# Mutations at the interface between a nanobody and SdhE

An arginine projecting from a helix, beside a patch of hydrophobic side chains, marked the site examined on SdhE, an FAD assembly factor from Pseudomonadota. All structures and outcomes described here were predicted by a structural model and have not been verified by experiment.

Target sequence: MSMTDKTESSGAVSDPSPASRAPSRLRWRCRRGMRELDVLLERYLQERYPSAAAAEQQAFEALLDLPDPQLFAYLMRRESPADPEWIHVIDKLTNVDH

Starting nanobody sequence: ELQLVESGGGLVQAGGSLTVSCAASGFTFRDYSMGWSRQAPGKERELVAAIRNRGRTNYADTVKGRFTISRDNAKNTLYLQMNSLKPEDTAMYYCAATLPGVTTLDTSYWFYWGQGTQVTVSG

Co-folded model of the target and the binder:
């Protein structure tokens, strides 16, 4: 439900309503059973994802496909992905200010 | 295994000063963001100071100007210098650690915790 009106005229991903843009399955994918991941992923999904640009949203969703050990290695800066959008999302997940 | 052990707590008069320390082991200390939290009886735990792996700091408004967080990466030790102590500062003080680059005072971003050292401010 995005809107100036409540019906469905949501345009592209630029429609800003957080609740209408975070479907249940995406929320479920954020619940990994590891406290560090659960907290960071769910907070990002709630606070940042709805207003993020499409490329950032796609990068976040791609990061959710990673096994937990790999995602955690990125968050600990033990490994770095090549994709700049992934790096950007990882910075936002850990609340890094530059 | 990651361990955080606090020391230096005690009884101090209002207006006094105290330094608490946290000895860290079992991890690469210089890579972690570190912080101090406190929990007073009947209250929720609150982070009062944070210092990230590269030294930038953040303080709760209630302690700004009175408390100073610092770290010694060569000794794997975190410090909190507390000056101008008030009875309201009475709490169990906990060392905390989290991922690189974090300085937020939101306790939900802090994943590793010590056992605490008691600071009691009388008067």
């Amino acid at each position: 439900m995005s809107m100036t009106d409540k019906t469905e005229s949501s345009g592209a991903v630029s429609d800003p309503s957080p609740a209408s843009r975070a479907p249940s399955r995406l929320r479920w994918r954020c619940r990994r059973g590891m406290r560090e991941l659960d907290v960071l992923l769910e907070r990002y999904l709630q606070e940042r994802y709805p207003s993020a640009a499409a490329a950032e949203q796609q990068a976040f969703e791609a990061l959710l496909d990673l096994p937990d050990p790999q995602l955690f290695a990125y968050l600990m800066r033990r490994e770095s992905p090549a994709d700049p959008e992934w790096i950007h999302v990882i910075d936002k997940l850990t609340n890094v200010d530059h | 295994e990651l361990q955080l052990v606090e020391s230096g707590g005690g009884l101090v008069q209002a207006g006094g000063s105290l330094t608490v320390s946290c000895a860290a082991s079992g991890f690469t200390f210089r890579d972690y963001s570190m912080g101090w939290s406190r929990q007073a009886p009947g209250k929720e735990r609150e982070l009062v100071a944070a210092i990230r792996n590269r030294g930038r700091t953040n303080y709760a408004d209630t302690v700004k100007g009175r408390f100073t967080i610092s770290r010694d990466n060569a000794k794997n030790t975190l410090y909190l210098q507390m000056n101008s102590l008030k009875p309201e500062d009475t709490a169990m003080y906990y060392c905390a650690a989290t991922l690189p680059g974090v300085t937020t005072l939101d306790t939900s971003y802090w994943f590793y915790w010590g056992q605490g050292t008691q600071v009691t401010v009388s008067g």

Residues were numbered sequentially along each chain, without an antibody numbering scheme. The arginine, target Arg43, met the nanobody's CDR3, while CDR1 touched target Met76 and CDR2 reached Asp97 in the target's C-terminal tail. Each variant was made from the template, the best design at that point, and all mutations were in the binder.

## CDR3 across the helices and tail

Pro100Ala + Tyr109Glu + Phe111Tyr altered three CDR3 residues. Pro100 had rested against target Met76 and Arg77, and Phe111 against Arg35, Glu36, Val39 and Leu40. Tyr109 had contacted target Leu40 and Asn95 and hydrogen-bonded to Arg43. Relative to the starting design, the combination greatly weakened the predicted association. The binder could not be placed reliably, and no single mutation could be blamed.

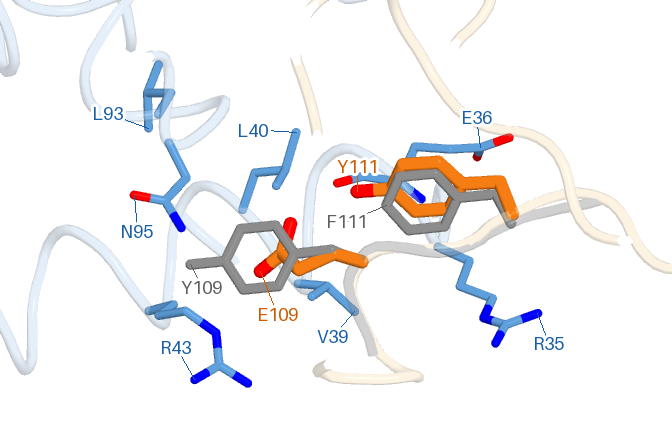
Phe111Tyr and Tyr109Glu are overlaid on the earlier pose near target Glu36, Val39, Leu40 and Arg43, with old side chains gray, new ones orange and target residues blue. Each close-up shows one of several predicted models, with close polar atoms joined by dashes; only those that persist from model to model count as bonds in the text.

Gly101Leu added a side chain where glycine had only grazed target Val96. The predicted outcome was a gain in binding, and the variant became the template. Leu101 lay against target Arg77 and Val96, probably filling space that glycine had left empty.

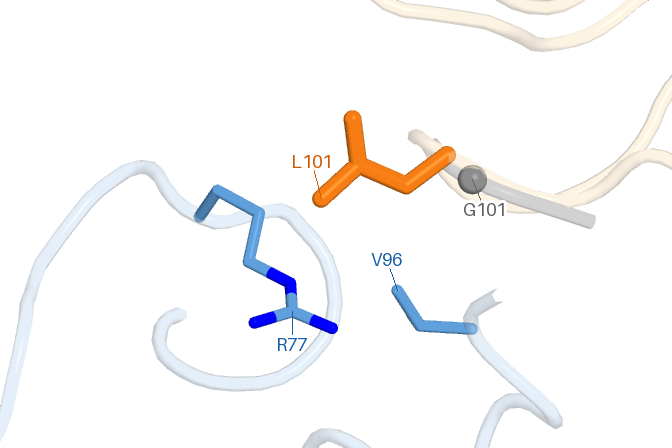
Gly101Leu is shown with target Arg77 and Val96.

Tyr109Arg replaced the ring that lay against target Leu40, Arg43 and Asn95. Given this mutation, the model expected greatly diminished binding. No dependable pose emerged, although losing the ring and placing a positive charge near Arg43 may both have been costly in this version of the loop.

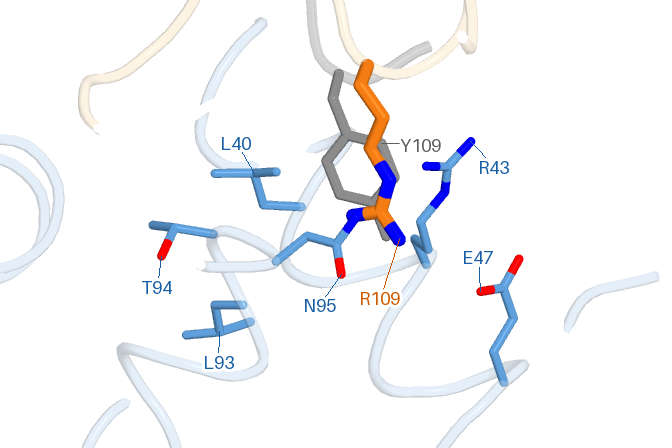
Tyr109Arg is shown with target Leu40, Arg43, Glu47 and Asn95.

Leu99Val + Val102Thr + Tyr109Arg combined the same substitution with changes to Leu99, which had contacted target Phe72 and Met76, and Val102, which had brushed Thr94. After these mutations, the predicted affinity was much higher, and all three were carried forward.

Val99 nestled among target Leu40, Leu75, Met76 and Thr94, and Thr102 hydrogen-bonded to the Asn95 backbone. Arg109, despite the nearby positive charge of Arg43, hydrogen-bonded to the target backbone at Lys92 and Leu93. Salt bridges also formed from binder Asp31 to target Arg78 and from binder Arg52 to target Asp97. The changes at 99 and 102 may have reseated the loop so that it accommodated arginine, but the individual contributions were not separated.

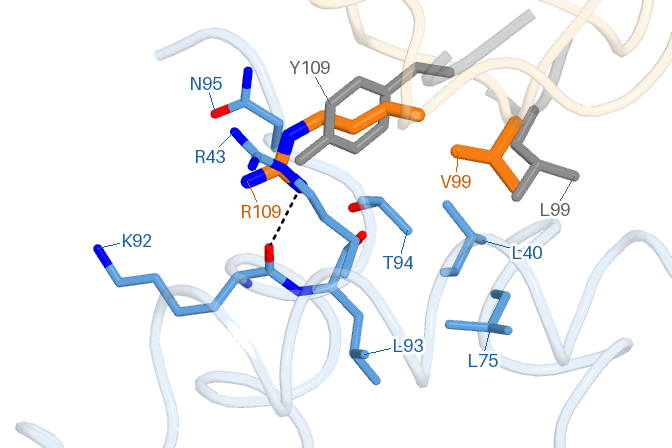
Tyr109Arg and Leu99Val are shown with target Leu40, Arg43, Leu75, Lys92 and Leu93.

## The flanks of the interface

Asp31Gly + Tyr112Pro removed the CDR1 carboxylate paired with target Arg78 and the CDR3 tyrosine hydrogen-bonded to target Glu36. The variant showed sharply reduced binding in the model. Its placement was uncertain, and either the loss of polar partners or a change in backbone flexibility could have been responsible.

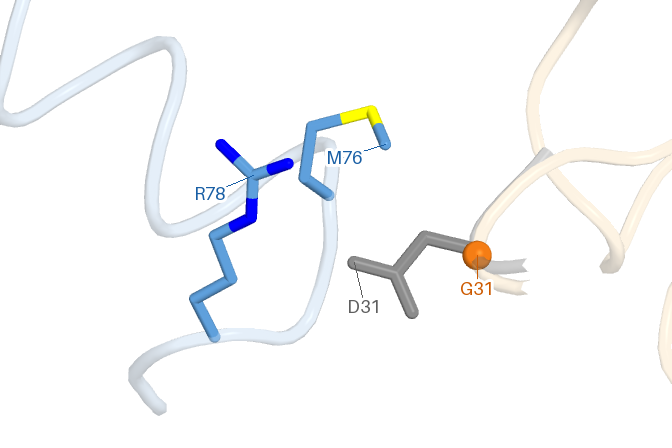
Asp31Gly is overlaid on the earlier pose beside target Met76 and Arg78.

Arg56Ser shortened a CDR2 side chain that had leaned on target Asp97. Relative to the template, it greatly weakened the computed association. Ser56 made no lasting contact, binder Arg52 lost its salt bridge to Asp97, and binder Val99 left target Leu40. A long, positive side chain here probably helped to hold the acidic end of the tail in place.

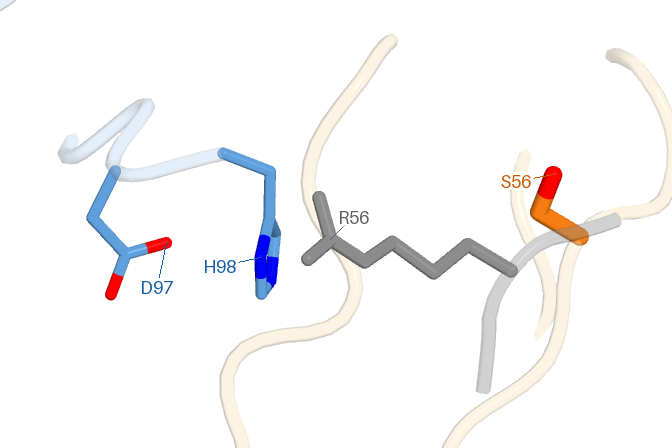
Arg56Ser is shown with target Asp97 and His98.

Arg56Ser + Leu101Tyr + Phe111Leu joined that mutation to two in CDR3. Leu101 had touched target Arg77 and Val96 and shared a main-chain hydrogen bond with Asp97, while Phe111 had covered the target helix from Arg35 to Leu40. The predicted outcome was a large loss of binding. No reliable complex was obtained, and because Arg56Ser was damaging alone, the effects of the other two remained unknown.

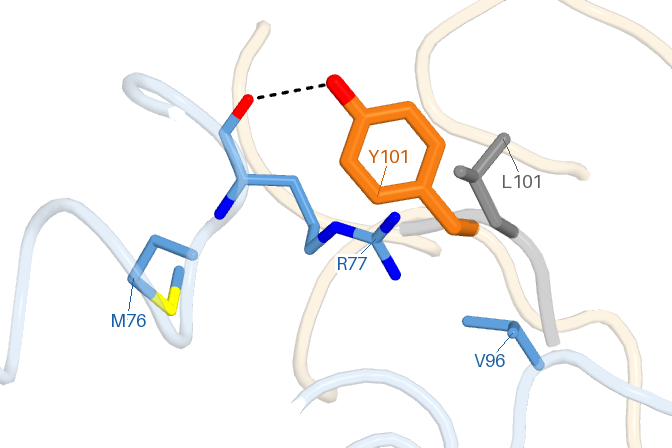
Leu101Tyr is shown with target Met76, Arg77 and Val96.

## CDR3 between the target loops

Thr102His replaced the threonine hydrogen-bonded to the backbone of target Asn95. Given this change, the model expected much poorer binding. The new contacts could not be resolved, but an imidazole ring may have been too bulky so close to the target's main chain.

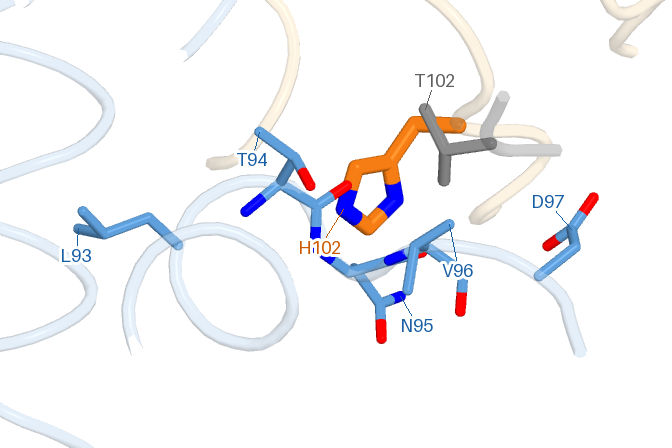
Thr102His is overlaid on the earlier pose along target Leu93 to Asp97.

Pro100Leu exchanged the proline resting on target Met76 and Arg77. After this mutation, the predicted affinity was much lower. The model found no convincing arrangement, as with the earlier variant containing Pro100Ala, suggesting that proline's constrained backbone helped to shape CDR3.

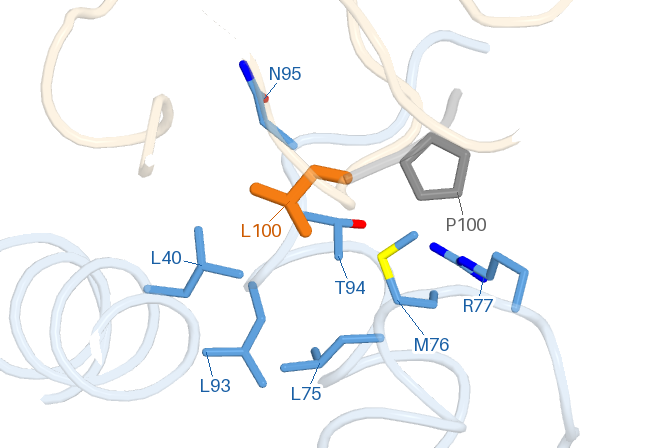
Pro100Leu is overlaid on the earlier pose near target Leu75, Met76 and Arg77.

Leu101Ile moved the branch point of the side chain lying against target Arg77 and Val96. The variant showed greatly reduced predicted binding. It had no well-defined pose to explain so large an effect, although branching next to the backbone might have disturbed the main-chain hydrogen bond to target Asp97.

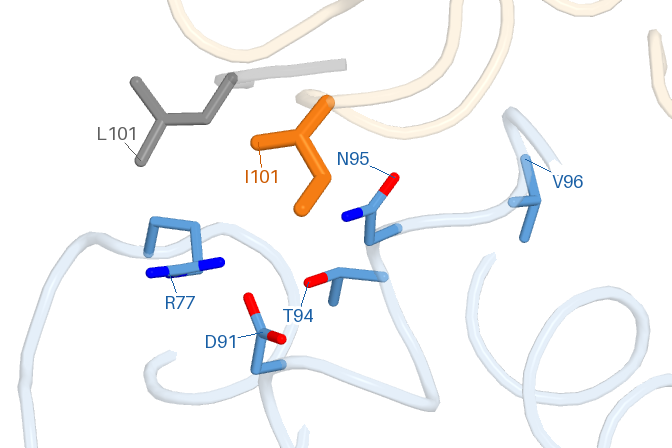
Leu101Ile is shown with target Arg77, Thr94, Asn95 and Val96.

## The surroundings of target Arg43 and Leu40

Arg54Glu + Ser108Asn reversed the charge of a CDR2 residue with no persistent target contact and replaced a CDR3 serine hydrogen-bonded to target Arg43. Relative to the template, the pair greatly strengthened the predicted association, and both mutations were retained.

Asn108 lay against Arg43, while Glu54 still had no stable partner on the target. Binder Arg56 gained a salt bridge to target Asp97, and binder Arg52 kept its own while losing close packing there. Glu54 may have acted indirectly by easing repulsion among the CDR2 arginines, but neither mutation was tested alone.

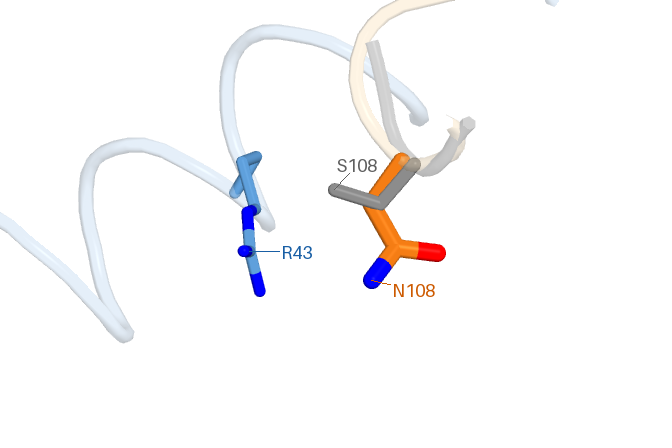
Ser108Asn is shown with target Arg43.

Val99Phe + Asn108Gln + Arg109Tyr enlarged the valine seated among target Leu40, Leu75, Met76 and Thr94, and changed two residues adjoining Arg43. The computed outcome was a large loss of binding. Phe99 additionally reached target Glu36 and Phe72, and both Gln108 and Tyr109 hydrogen-bonded to Arg43. However, binder Asp31, Thr102 and Thr104 lost contacts with target Arg78, Thr94 and Asn95, respectively. The local gains apparently came at the expense of fit elsewhere.

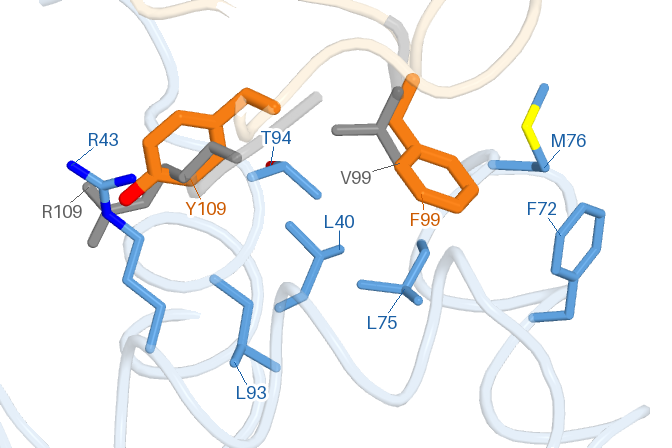
Arg109Tyr and Val99Phe are shown with target Leu40, Arg43, Phe72, Leu75 and Met76.

Asn108Tyr put an aromatic ring in place of the small amide touching target Arg43. Given this mutation, the model expected severely diminished binding. The binder's position was poorly determined, and tyrosine may have been too large for a place that had accommodated serine and asparagine.

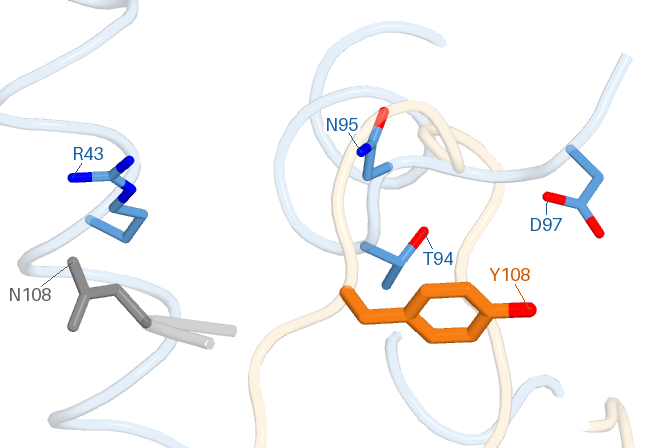
Asn108Tyr is overlaid on the earlier pose near target Arg43 and Asn95.

Thr98Leu changed a residue in only marginal contact with target Leu40. After this mutation, the computed affinity was much lower. No trustworthy pose was found, and the original contact was too slight to explain the loss. Threonine may instead have supported the base of CDR3.

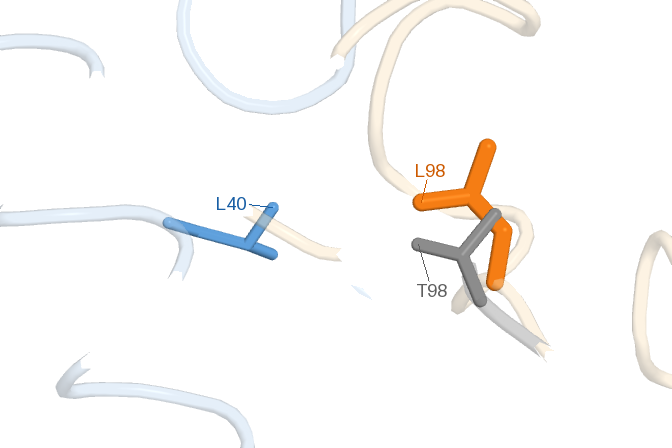
Thr98Leu is overlaid on the earlier pose beside target Leu40.

Asp106Asn neutralized the residue that formed a salt bridge with target Arg43. The variant showed reduced predicted binding, though the loss was smaller than the preceding ones. Asn106 had no consistent contact, and binder Val99 parted from target Leu40. New hydrogen bonds from binder Asn108 to target Glu47 and from binder Arg109 to target Asn95 did not compensate. Since the two side chains are similar in size, the charge was probably what mattered.

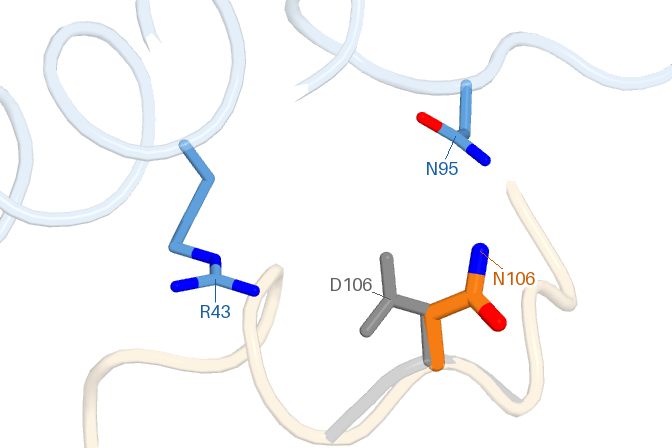
Asp106Asn is shown with target Arg43 and Asn95.

Arg109Tyr restored the starting residue where arginine now contacted target Leu40, Arg43 and Asn95. Relative to the template, the reversion greatly weakened the modelled association. Tyr109 met target Val39, Arg43 and Val96, and binder Thr102 and Thr104 made new contacts with the tail. Binder Asp31 and Arg52 lost their salt bridges, and Arg56 no longer lay against target Asp97. In this loop, unlike the earlier one, arginine seemed to sustain the wider arrangement of contacts.

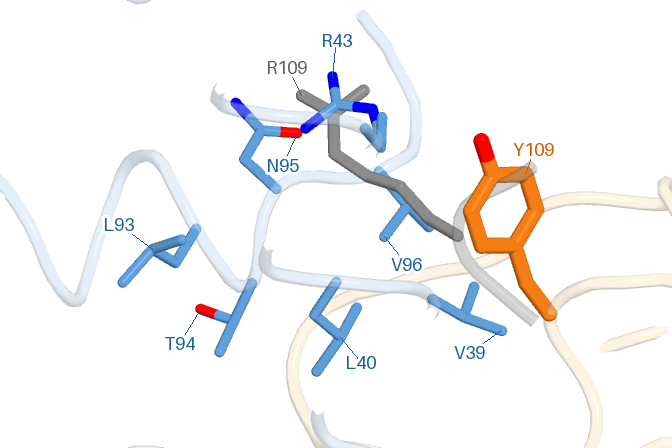
Arg109Tyr is shown with target Val39, Leu40, Arg43, Asn95 and Val96.

Asn108Arg + Phe111Met replaced the amide beside target Arg43 and the ring covering Arg35, Glu36, Val39 and Leu40. The predicted outcome was a large loss of binding. The model did not settle on a pose, and repulsion from Arg43, loss of the flat aromatic surface, or both could have contributed.

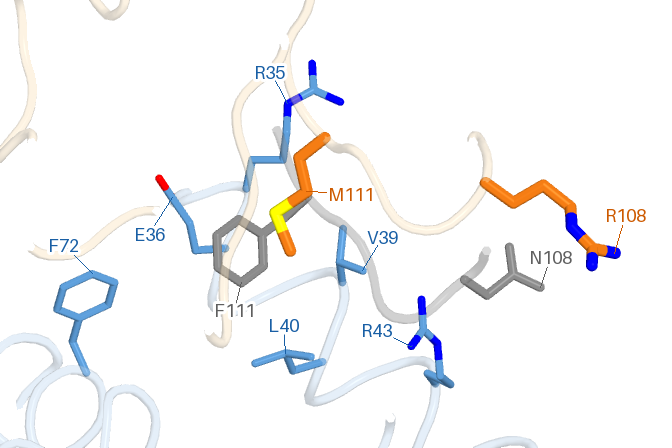
Phe111Met and Asn108Arg are shown with target Arg35, Glu36, Val39, Leu40 and Arg43.

## The complete interface

The best design carried Arg54Glu + Leu99Val + Gly101Leu + Val102Thr + Ser108Asn + Tyr109Arg. It was predicted to bind far better than the starting nanobody, and its interface was modelled with confidence.

Final sequence: ELQLVESGGGLVQAGGSLTVSCAASGFTFRDYSMGWSRQAPGKERELVAAIRNEGRTNYADTVKGRFTISRDNAKNTLYLQMNSLKPEDTAMYYCAATVPLTTTLDTNRWFYWGQGTQVTVSG

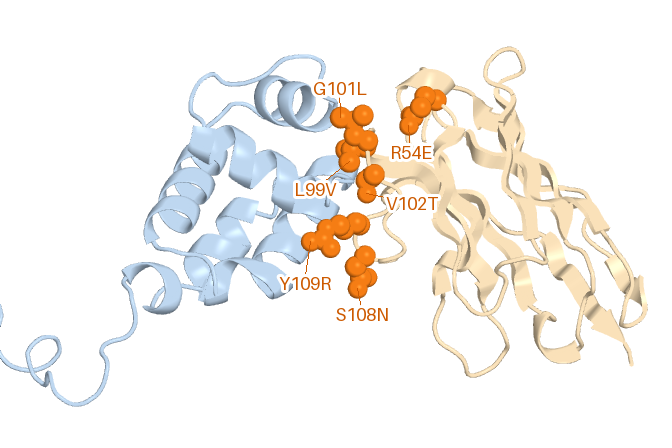
The final complex is shown with the target pale blue, the binder pale orange and the side chains that differ from the start as orange spheres.

The predictions favored a binder with closely fitted hydrophobic residues in CDR3: Val99 among target Leu40, Leu75 and Met76, Pro100 against Met76 and Arg77, Leu101 against Arg77 and Val96, and Phe111 on the helix around Val39. Along the target's tail, they favored small hydrogen-bonding residues, supplied by binder Thr102 to Thr104. Complementary charges surrounded these contacts, with binder Asp106 facing target Arg43, binder Asp31 facing target Arg78, and binder Arg52 and Arg56 facing target Asp97. Arginine was preferred at binder position 109, but only in designs that also carried Val99 and Thr102.

The predictions disfavored removing the charge at binder position 56 or 106, placing bulky residues at 98, 102 or 108, and exchanging Pro100 for leucine or Leu101 for isoleucine. They also disfavored variants that gained local contacts while giving up the surrounding salt bridges.